The target was the sulfurtransferase complex subunit TusB from Rheinheimera.

Target sequence: MQNIHFPLLLVYAGSDELLALPDLSALLQFLAQPQLLVYGADTLIDSAGLQWNLDAEHRLSETGRIWSLHELTLLVQRHFFAQDQCCASKIAAADIPALISLVQQDAEANA

Starting nanobody, numbered sequentially along the chain: QVQLVESGGGLVQSGDSLRLSCTASGRITSFRVVGWYRQAPGKRRELVADIYSNGRTNYADSVKGRFTISRDNTKDTVYLQMNSLKPEDTAVYYCNAYRLHYKKNYWGKGTQVTVSS

Predicted structure:
């Protein structure tokens, strides 16, 4: 296991859309759909705030970028605003894992 | 409610150009993929072209070199520039958008393109 900290956020280049990946099983299920990724352009942010890139052989590498809870909160607020969710500016959480869980809960409730 | 509205269809002659537009009621950046499908009478709906949020594009072999898909995020609109139109391009053209977060496809009502010889 690489030192990546679950849950993760997948960030798509050029999009406000985020995808929550709560564990390794969720990541592997997503990777089984390669048409939905652009390797090297889409990025992962883990629960320690570390940014990772994923290559076509499914290898993870740290980019050296570290995200704060504040920066990630703004990213998640932008995601919900783009989805026409009211009160996107009020979305917040106590820590990064809780923040990622809000994205996952919305996806599950509205799938 | 997501709404996709197509415009720009019409009747043209072989060799002419048309530009189709697909405008989303929300932010176009909320979709992973936006694209154009077409359905001619008696045929299955087929992908014409799509564009991903990172700018990657795909085209059906039958339209490569003639059609160009593009996106303008400031207008929440995706365009299909159709050059060198042929009678076999005659179809209803549908906009489709995909949200990966919800795993949902959204469809417009379609716009008719008719190319006379």

All structures here were computed, and every change in binding reflects a model's judgment of the interface, with nothing measured.

## Round 1: His101

The first variant had isoleucine in place of the nanobody's His101. This CDR3 histidine touched the target's Glu17, His79, Val103 and Ala107, and hydrogen-bonded to Glu17, Asp106 and the Leu18 backbone. Predicted binding was about the same, so the starting sequence remained the working design. Isoleucine retained only the contacts with Glu17 and Ala107, including its backbone bond to Glu17, suggesting that the ring's polar bonds were dispensable in this setting.

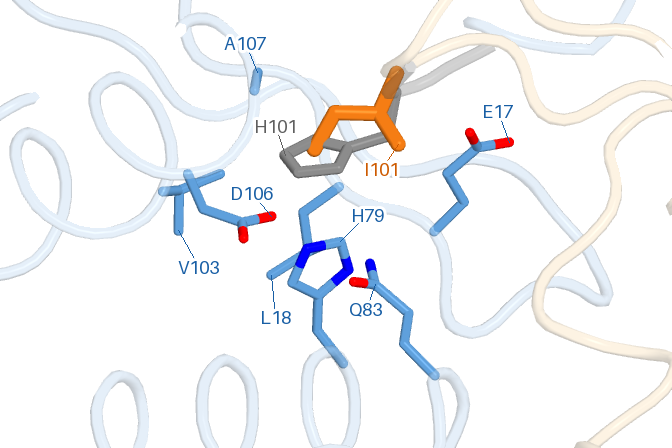
Isoleucine (orange) in place of His101 (gray), with target residues including Glu17, His79 and Asp106 in blue. Dashes in these pictures mark polar contacts in a single prediction; the description keeps to bonds found in a majority of the models.

## Round 2: Arg27

Next came lysine in place of Arg27, a CDR1 residue resting against the target's Ala82. The replacement left predicted binding essentially unchanged and was not kept. Lysine only grazed Ala82, but it preserved the positive charge, and the lost packing apparently mattered little.

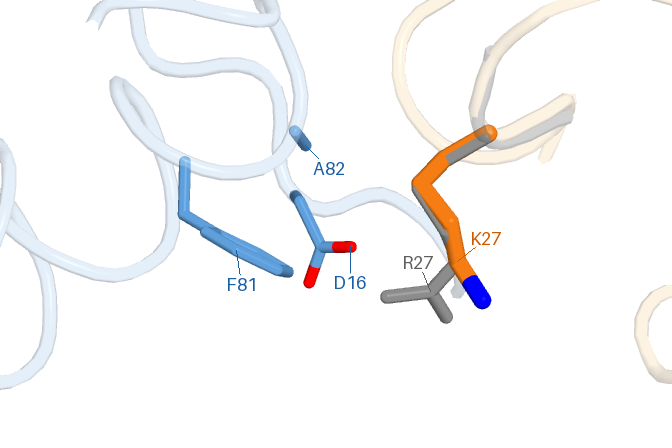
Lysine in place of Arg27, near the target's Asp16, Phe81 and Ala82.

## Round 3: Tyr52

In CDR2, phenylalanine was tried in place of Tyr52, which hydrogen-bonded to the backbone of the target's Gln35. This was predicted to strengthen binding and became the working design. The ring now lay against the target's Val38, while the neighboring Ser53 reached target Gly14. Without a hydroxyl to satisfy, the ring was probably freer to settle onto nonpolar surface.

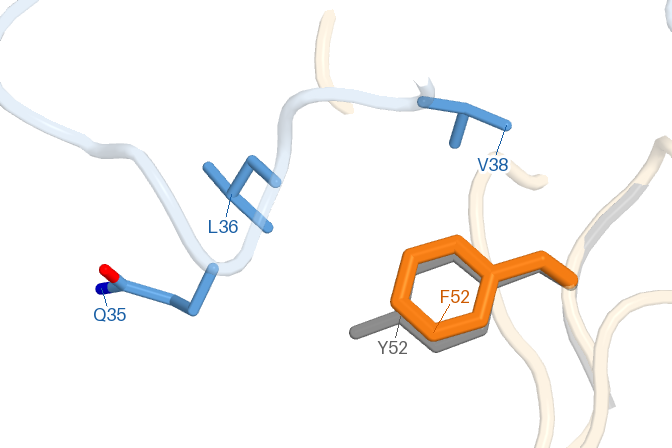
Phenylalanine in place of Tyr52, with the target's Gln35, Leu36 and Val38.

## Round 4: Arg56

This round put histidine in place of Arg56, also in CDR2, which only brushed the target's Gln35, Leu37 and Val38. The model predicted stronger binding, and the histidine was carried forward. It made firm contact with Val38, and the nanobody's Phe52 and Arg27 picked up the target's Leu36 and Phe81, respectively. A compact ring plausibly suited this hydrophobic stretch better than a long, charged chain.

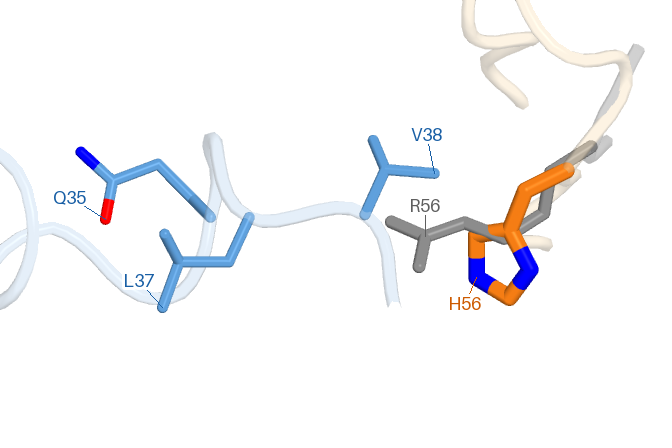
Histidine in place of Arg56, beside the target's Gln35, Leu37 and Val38.

## Round 5: Arg32, Val34 and Asn54

Three replacements came together: serine in place of Arg32, isoleucine in place of Val34 and threonine in place of Asn54. On the target, Arg32 touched Tyr12, bonded to the Leu36 backbone and formed a salt bridge with Asp42. Val34 had no consistent contact, while Asn54 met Ala13 and Ala41 and shared a backbone hydrogen bond with Ala13.

The combination was predicted to strengthen binding greatly, and all three entered the working design. Ser32 stayed against Tyr12 and hydrogen-bonded to the target's Glu17, Thr54 met its Tyr39, and Ile34 still had no steady partner. The nanobody's Phe52 shifted from Val38 to Leu37, and its Arg27 gained a backbone bond to Ala82. Removing the bulky arginine may have let the loops reseat, but no single replacement could be credited.

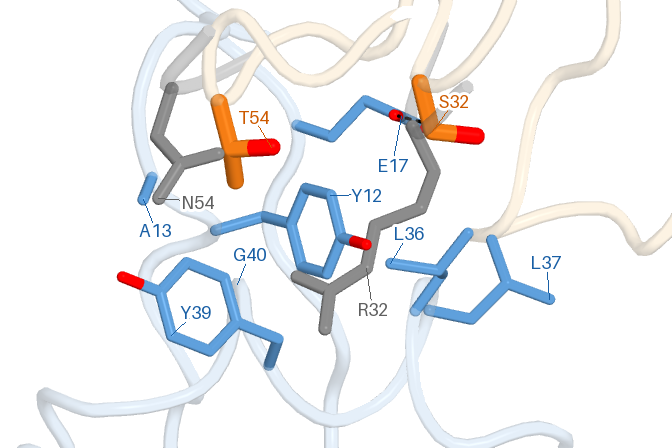
Serine in place of Arg32 and threonine in place of Asn54, with the target's Tyr12, Ala13, Glu17 and Tyr39.

## Round 6: Phe52

Tryptophan went in place of Phe52, whose ring lay against the target's Leu36 and Leu37. No real change in binding was predicted, and phenylalanine stayed. Tryptophan covered the same leucines, and the nanobody's Leu100 gained Leu37, but its Tyr98 lost that residue and its His56 lost the target's Tyr39. The larger ring seemed to redistribute the packing without improving it.

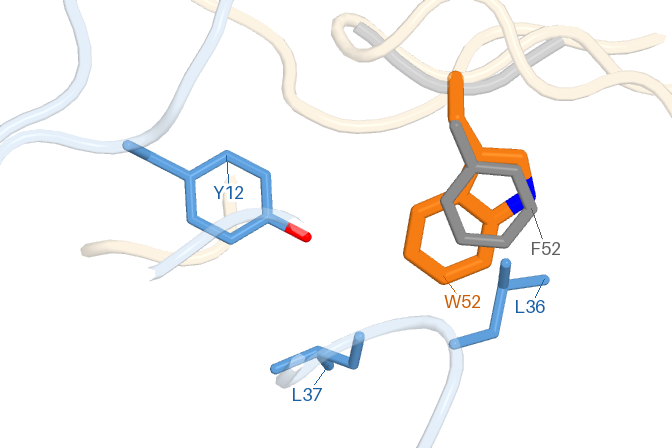
Tryptophan in place of Phe52, near the target's Tyr12, Leu36 and Leu37.

## Round 7: Thr29, Phe31 and Phe52

This variant combined glutamine in place of Thr29, tryptophan in place of Phe31 and arginine in place of Phe52. Thr29 hydrogen-bonded to the target's Asp16, Phe31 skimmed its Ser15 and Glu17, and Phe52 covered its Leu36 and Leu37. Together they were predicted to weaken binding severely and were discarded.

Gln29 traded Asp16 for a backbone bond to Ser15, Trp31 remained marginal, and Arg52 left the leucines to bond with the target's Gln35 backbone. The nanobody's Arg27 and Ser30 also lost the target's Ala82. Either the loosened CDR1 or the charge beside a hydrophobic patch could have been responsible, since the replacements were not tested separately.

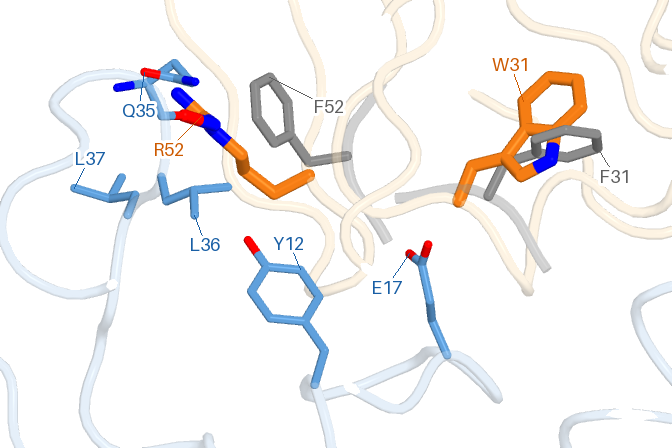
Arginine in place of Phe52 and tryptophan in place of Phe31, with the target's Glu17, Gln35, Leu36 and Leu37.

## Round 8: Thr54

Serine was tried in place of Thr54, the CDR2 residue leaning on the target's Tyr39. Predicted binding weakened, so threonine was retained. Serine made only glancing contact with the target's Ala13, Tyr39 and Gly40, and the nanobody's Phe52 moved from Leu37 to Tyr39. Both side chains carry a hydroxyl, so threonine's methyl group probably supplied the useful packing.

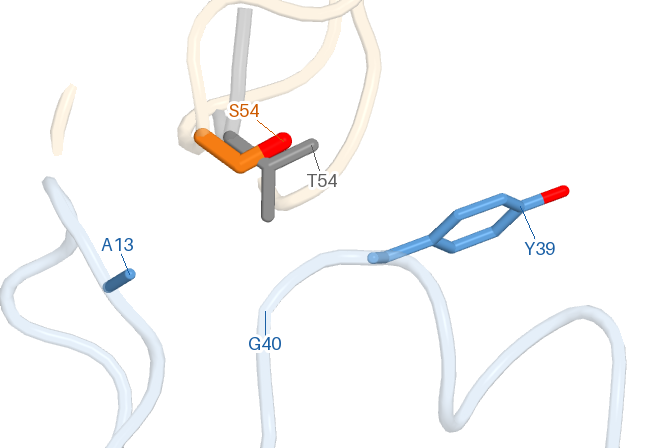
Serine in place of Thr54, beside the target's Ala13, Tyr39 and Gly40.

## Round 9: Leu100

In CDR3, alanine went in place of Leu100, which nestled among the target's Tyr12, Leu19 and Phe30 and bonded to Glu17 through its backbone. The change was predicted to weaken binding sharply and was dropped. Alanine preserved the backbone bond and the Tyr12 contact but could not reach Leu19 or Phe30, likely leaving a hydrophobic pocket underfilled.

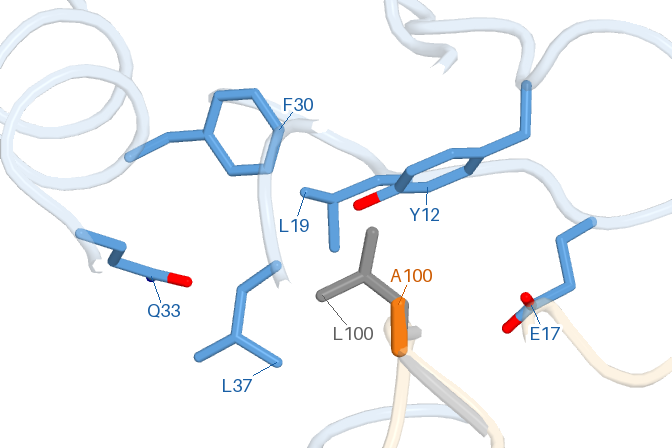
Alanine in place of Leu100, with the target's Tyr12, Glu17, Leu19 and Phe30.

## Round 10: Ser30

The next replacement was threonine in place of Ser30, which sat against the target's Ala82 in CDR1. Much weaker binding was predicted, and serine stayed. Threonine touched both Ala82 and Gln83, but the nanobody's Arg27 lost its hold on Ala82 and its Ser32 lost a hydrogen bond to the target's Glu17. The added methyl may have pushed the loop out of position, costing more than the new contact returned.

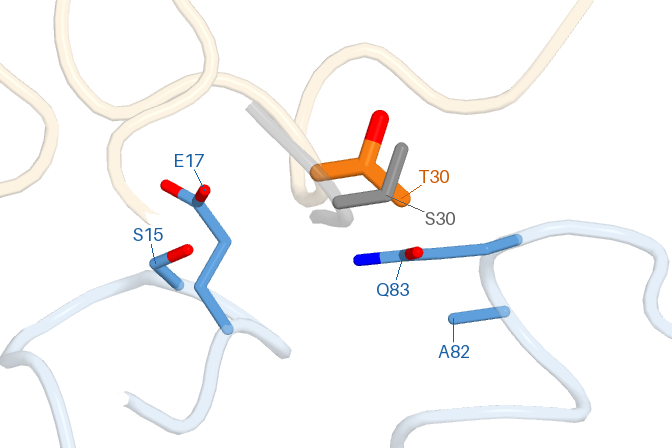
Threonine in place of Ser30, near the target's Ser15, Glu17, Ala82 and Gln83.

## Round 11: Tyr98

Isoleucine was put in place of Tyr98, a CDR3 residue in contact with the target's Leu37. It was predicted to weaken binding substantially and was not adopted. Isoleucine lost Leu37 and merely grazed the target's Glu17, while the nanobody's Phe52 and His56 lost Leu37 and Leu36, respectively. Hydrophobic character alone seemed insufficient, with the ring's reach probably supporting the whole cluster.

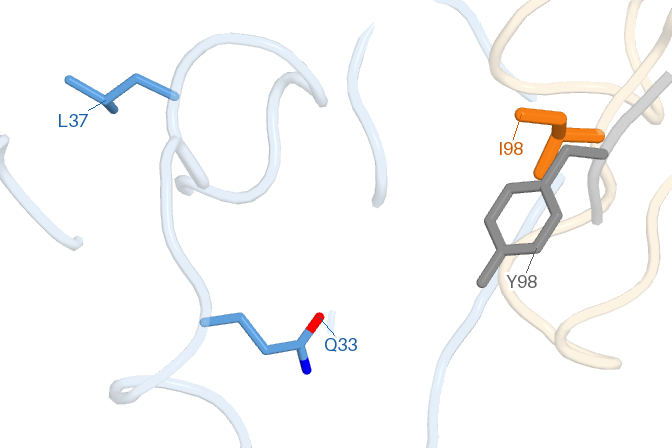
Isoleucine in place of Tyr98, with the target's Gln33 and Leu37.

## Round 12: His56

Here arginine returned in place of His56, which by now touched the target's Leu36 and Tyr39. The reversal was predicted to weaken binding, so histidine remained. Arginine held on to Tyr39 but lost Leu36. As in round 4, the compact ring appeared to fit this surface better, even though its partners had shifted.

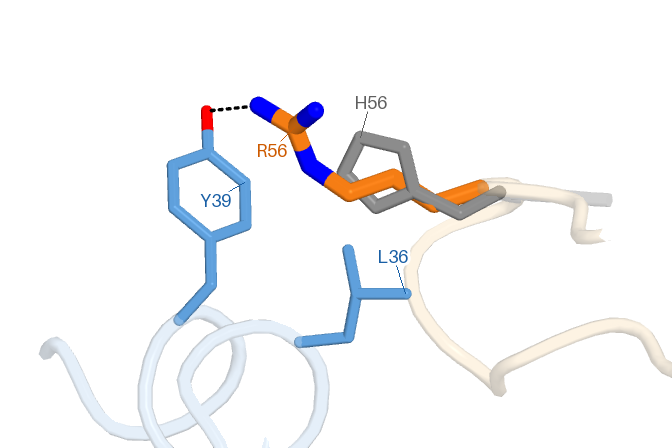
Arginine in place of His56, beside the target's Leu36 and Tyr39.

## Round 13: Tyr102

Phenylalanine went in place of Tyr102 in CDR3. The tyrosine hydrogen-bonded to the target's Gln83 and Asp106 and lay against them, Ala107 and Asn110. Predicted binding weakened markedly, and the working design kept tyrosine. Phenylalanine preserved that packing but none of the hydrogen bonds, pointing to the hydroxyl as the important feature. The same chemical change had been favorable at position 52, where the surroundings were more hydrophobic.

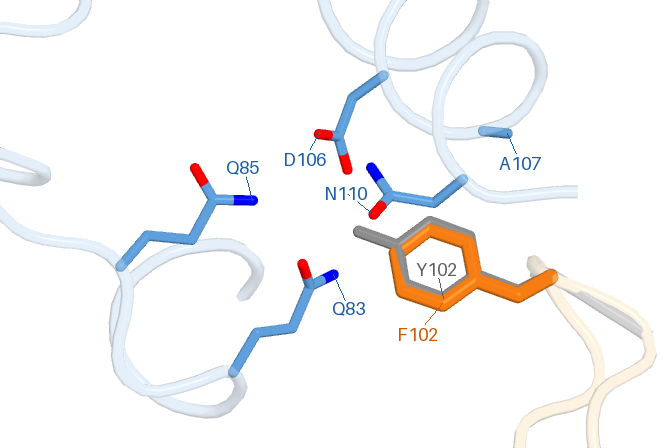
Phenylalanine in place of Tyr102, with the target's Gln83, Asp106, Ala107 and Asn110.

## Round 14: Leu100

This round tested tyrosine in place of Leu100, the residue contacting the target's Tyr12, Leu19, Phe30 and Glu17. The model predicted far weaker binding, and leucine stayed. Tyrosine touched Tyr12 and Glu17 but missed Leu19 and Phe30, and the nanobody's Phe52, His56 and Tyr98 lost their grip on the target's Leu36 and Leu37. Taken with the alanine result, this suggested a pocket suited to a medium-sized aliphatic side chain.

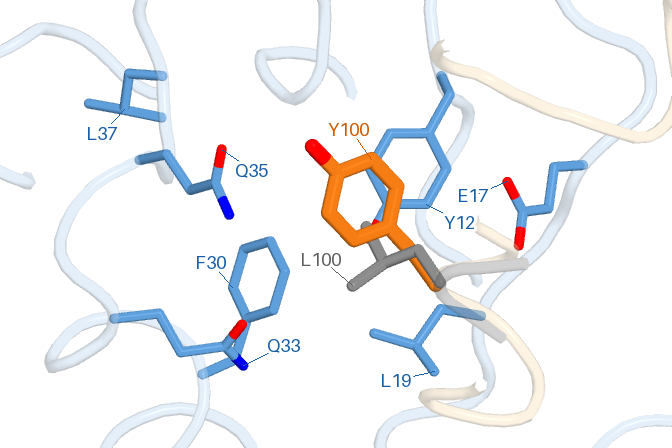
Tyrosine in place of Leu100, with the target's Tyr12, Glu17, Leu19, Phe30 and Leu37.

## Round 15: Ser32

Isoleucine was tried in place of Ser32, which touched the target's Tyr12 and hydrogen-bonded to its Glu17. This was predicted to weaken binding greatly and was set aside. Isoleucine contacted both residues without the hydrogen bonds, and the nanobody's Leu100 and His101 lost the target's Leu19. A small polar residue probably served both to pair with Glu17 and to leave room for CDR3.

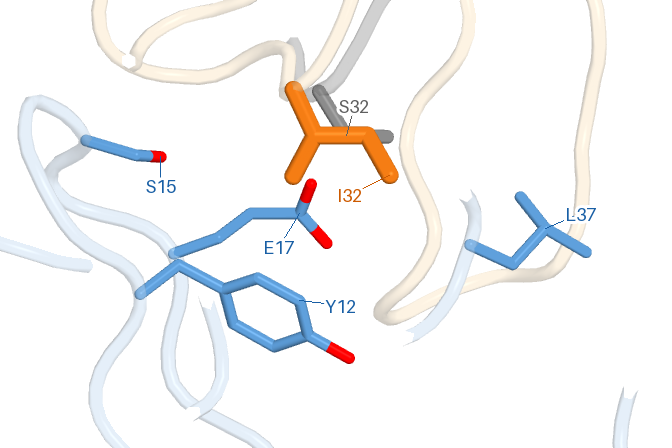
Isoleucine in place of Ser32, near the target's Tyr12, Ser15 and Glu17.

## Round 16: Arg99

This variant had isoleucine in place of Arg99, a CDR3 residue lying against the target's Gln83. The replacement was predicted to weaken binding drastically and was not kept. The model could not place this variant on the target with confidence, so its contacts offered no explanation. Arginine's length or its charge near an acidic surface may have mattered, but that was only a guess.

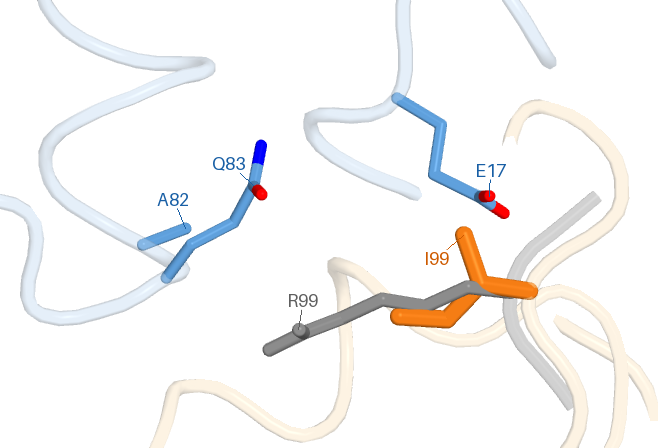
Isoleucine in place of Arg99, laid onto the working design's pose, with the target's Glu17, Ala82 and Gln83.

## The final design

The best design overall came from round 5 and carried Ser32, Ile34, Phe52, Thr54 and His56. Its interface was modelled with confidence, and it was predicted to bind far more strongly than the starting nanobody.

Final sequence: QVQLVESGGGLVQSGDSLRLSCTASGRITSFSVIGWYRQAPGKRRELVADIFSTGHTNYADSVKGRFTISRDNTKDTVYLQMNSLKPEDTAVYYCNAYRLHYKKNYWGKGTQVTVSS

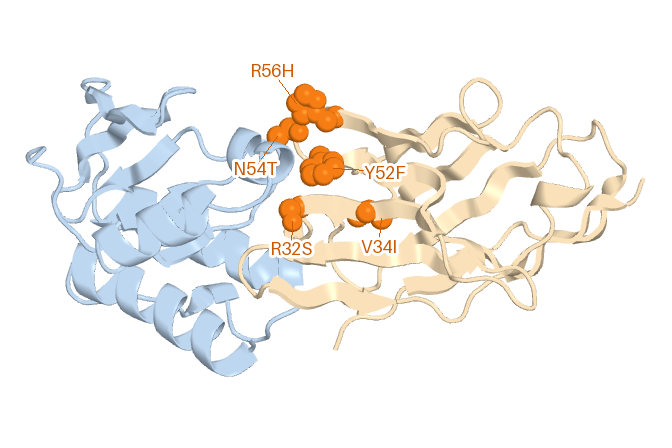
The whole final complex, with the target pale blue, the nanobody pale orange and side chains that differ from the start as orange spheres.

## What TusB wanted from a binder

In CDR3, the predictions favored leucine at 100 to fill the target's Tyr12, Leu19 and Phe30 pocket, tyrosine at 102 to bond with its Gln83 and Asp106, and arginine at 99. Across the target's Leu36, Leu37 and Tyr39, they favored phenylalanine or tryptophan at 52, threonine at 54, histidine at 56 and tyrosine at 98. In CDR1 they preferred small serines at 30 and 32, against the target's Ala82 and Glu17. Positions 27 and 101 tolerated the replacements tried, though only in the starting design.

The changes to avoid, by these predictions, were branched side chains at 30 or 32, a much smaller or bulkier residue at 100, isoleucine at 98 or 99, arginine at 56, and removal of Thr54's methyl or Tyr102's hydroxyl.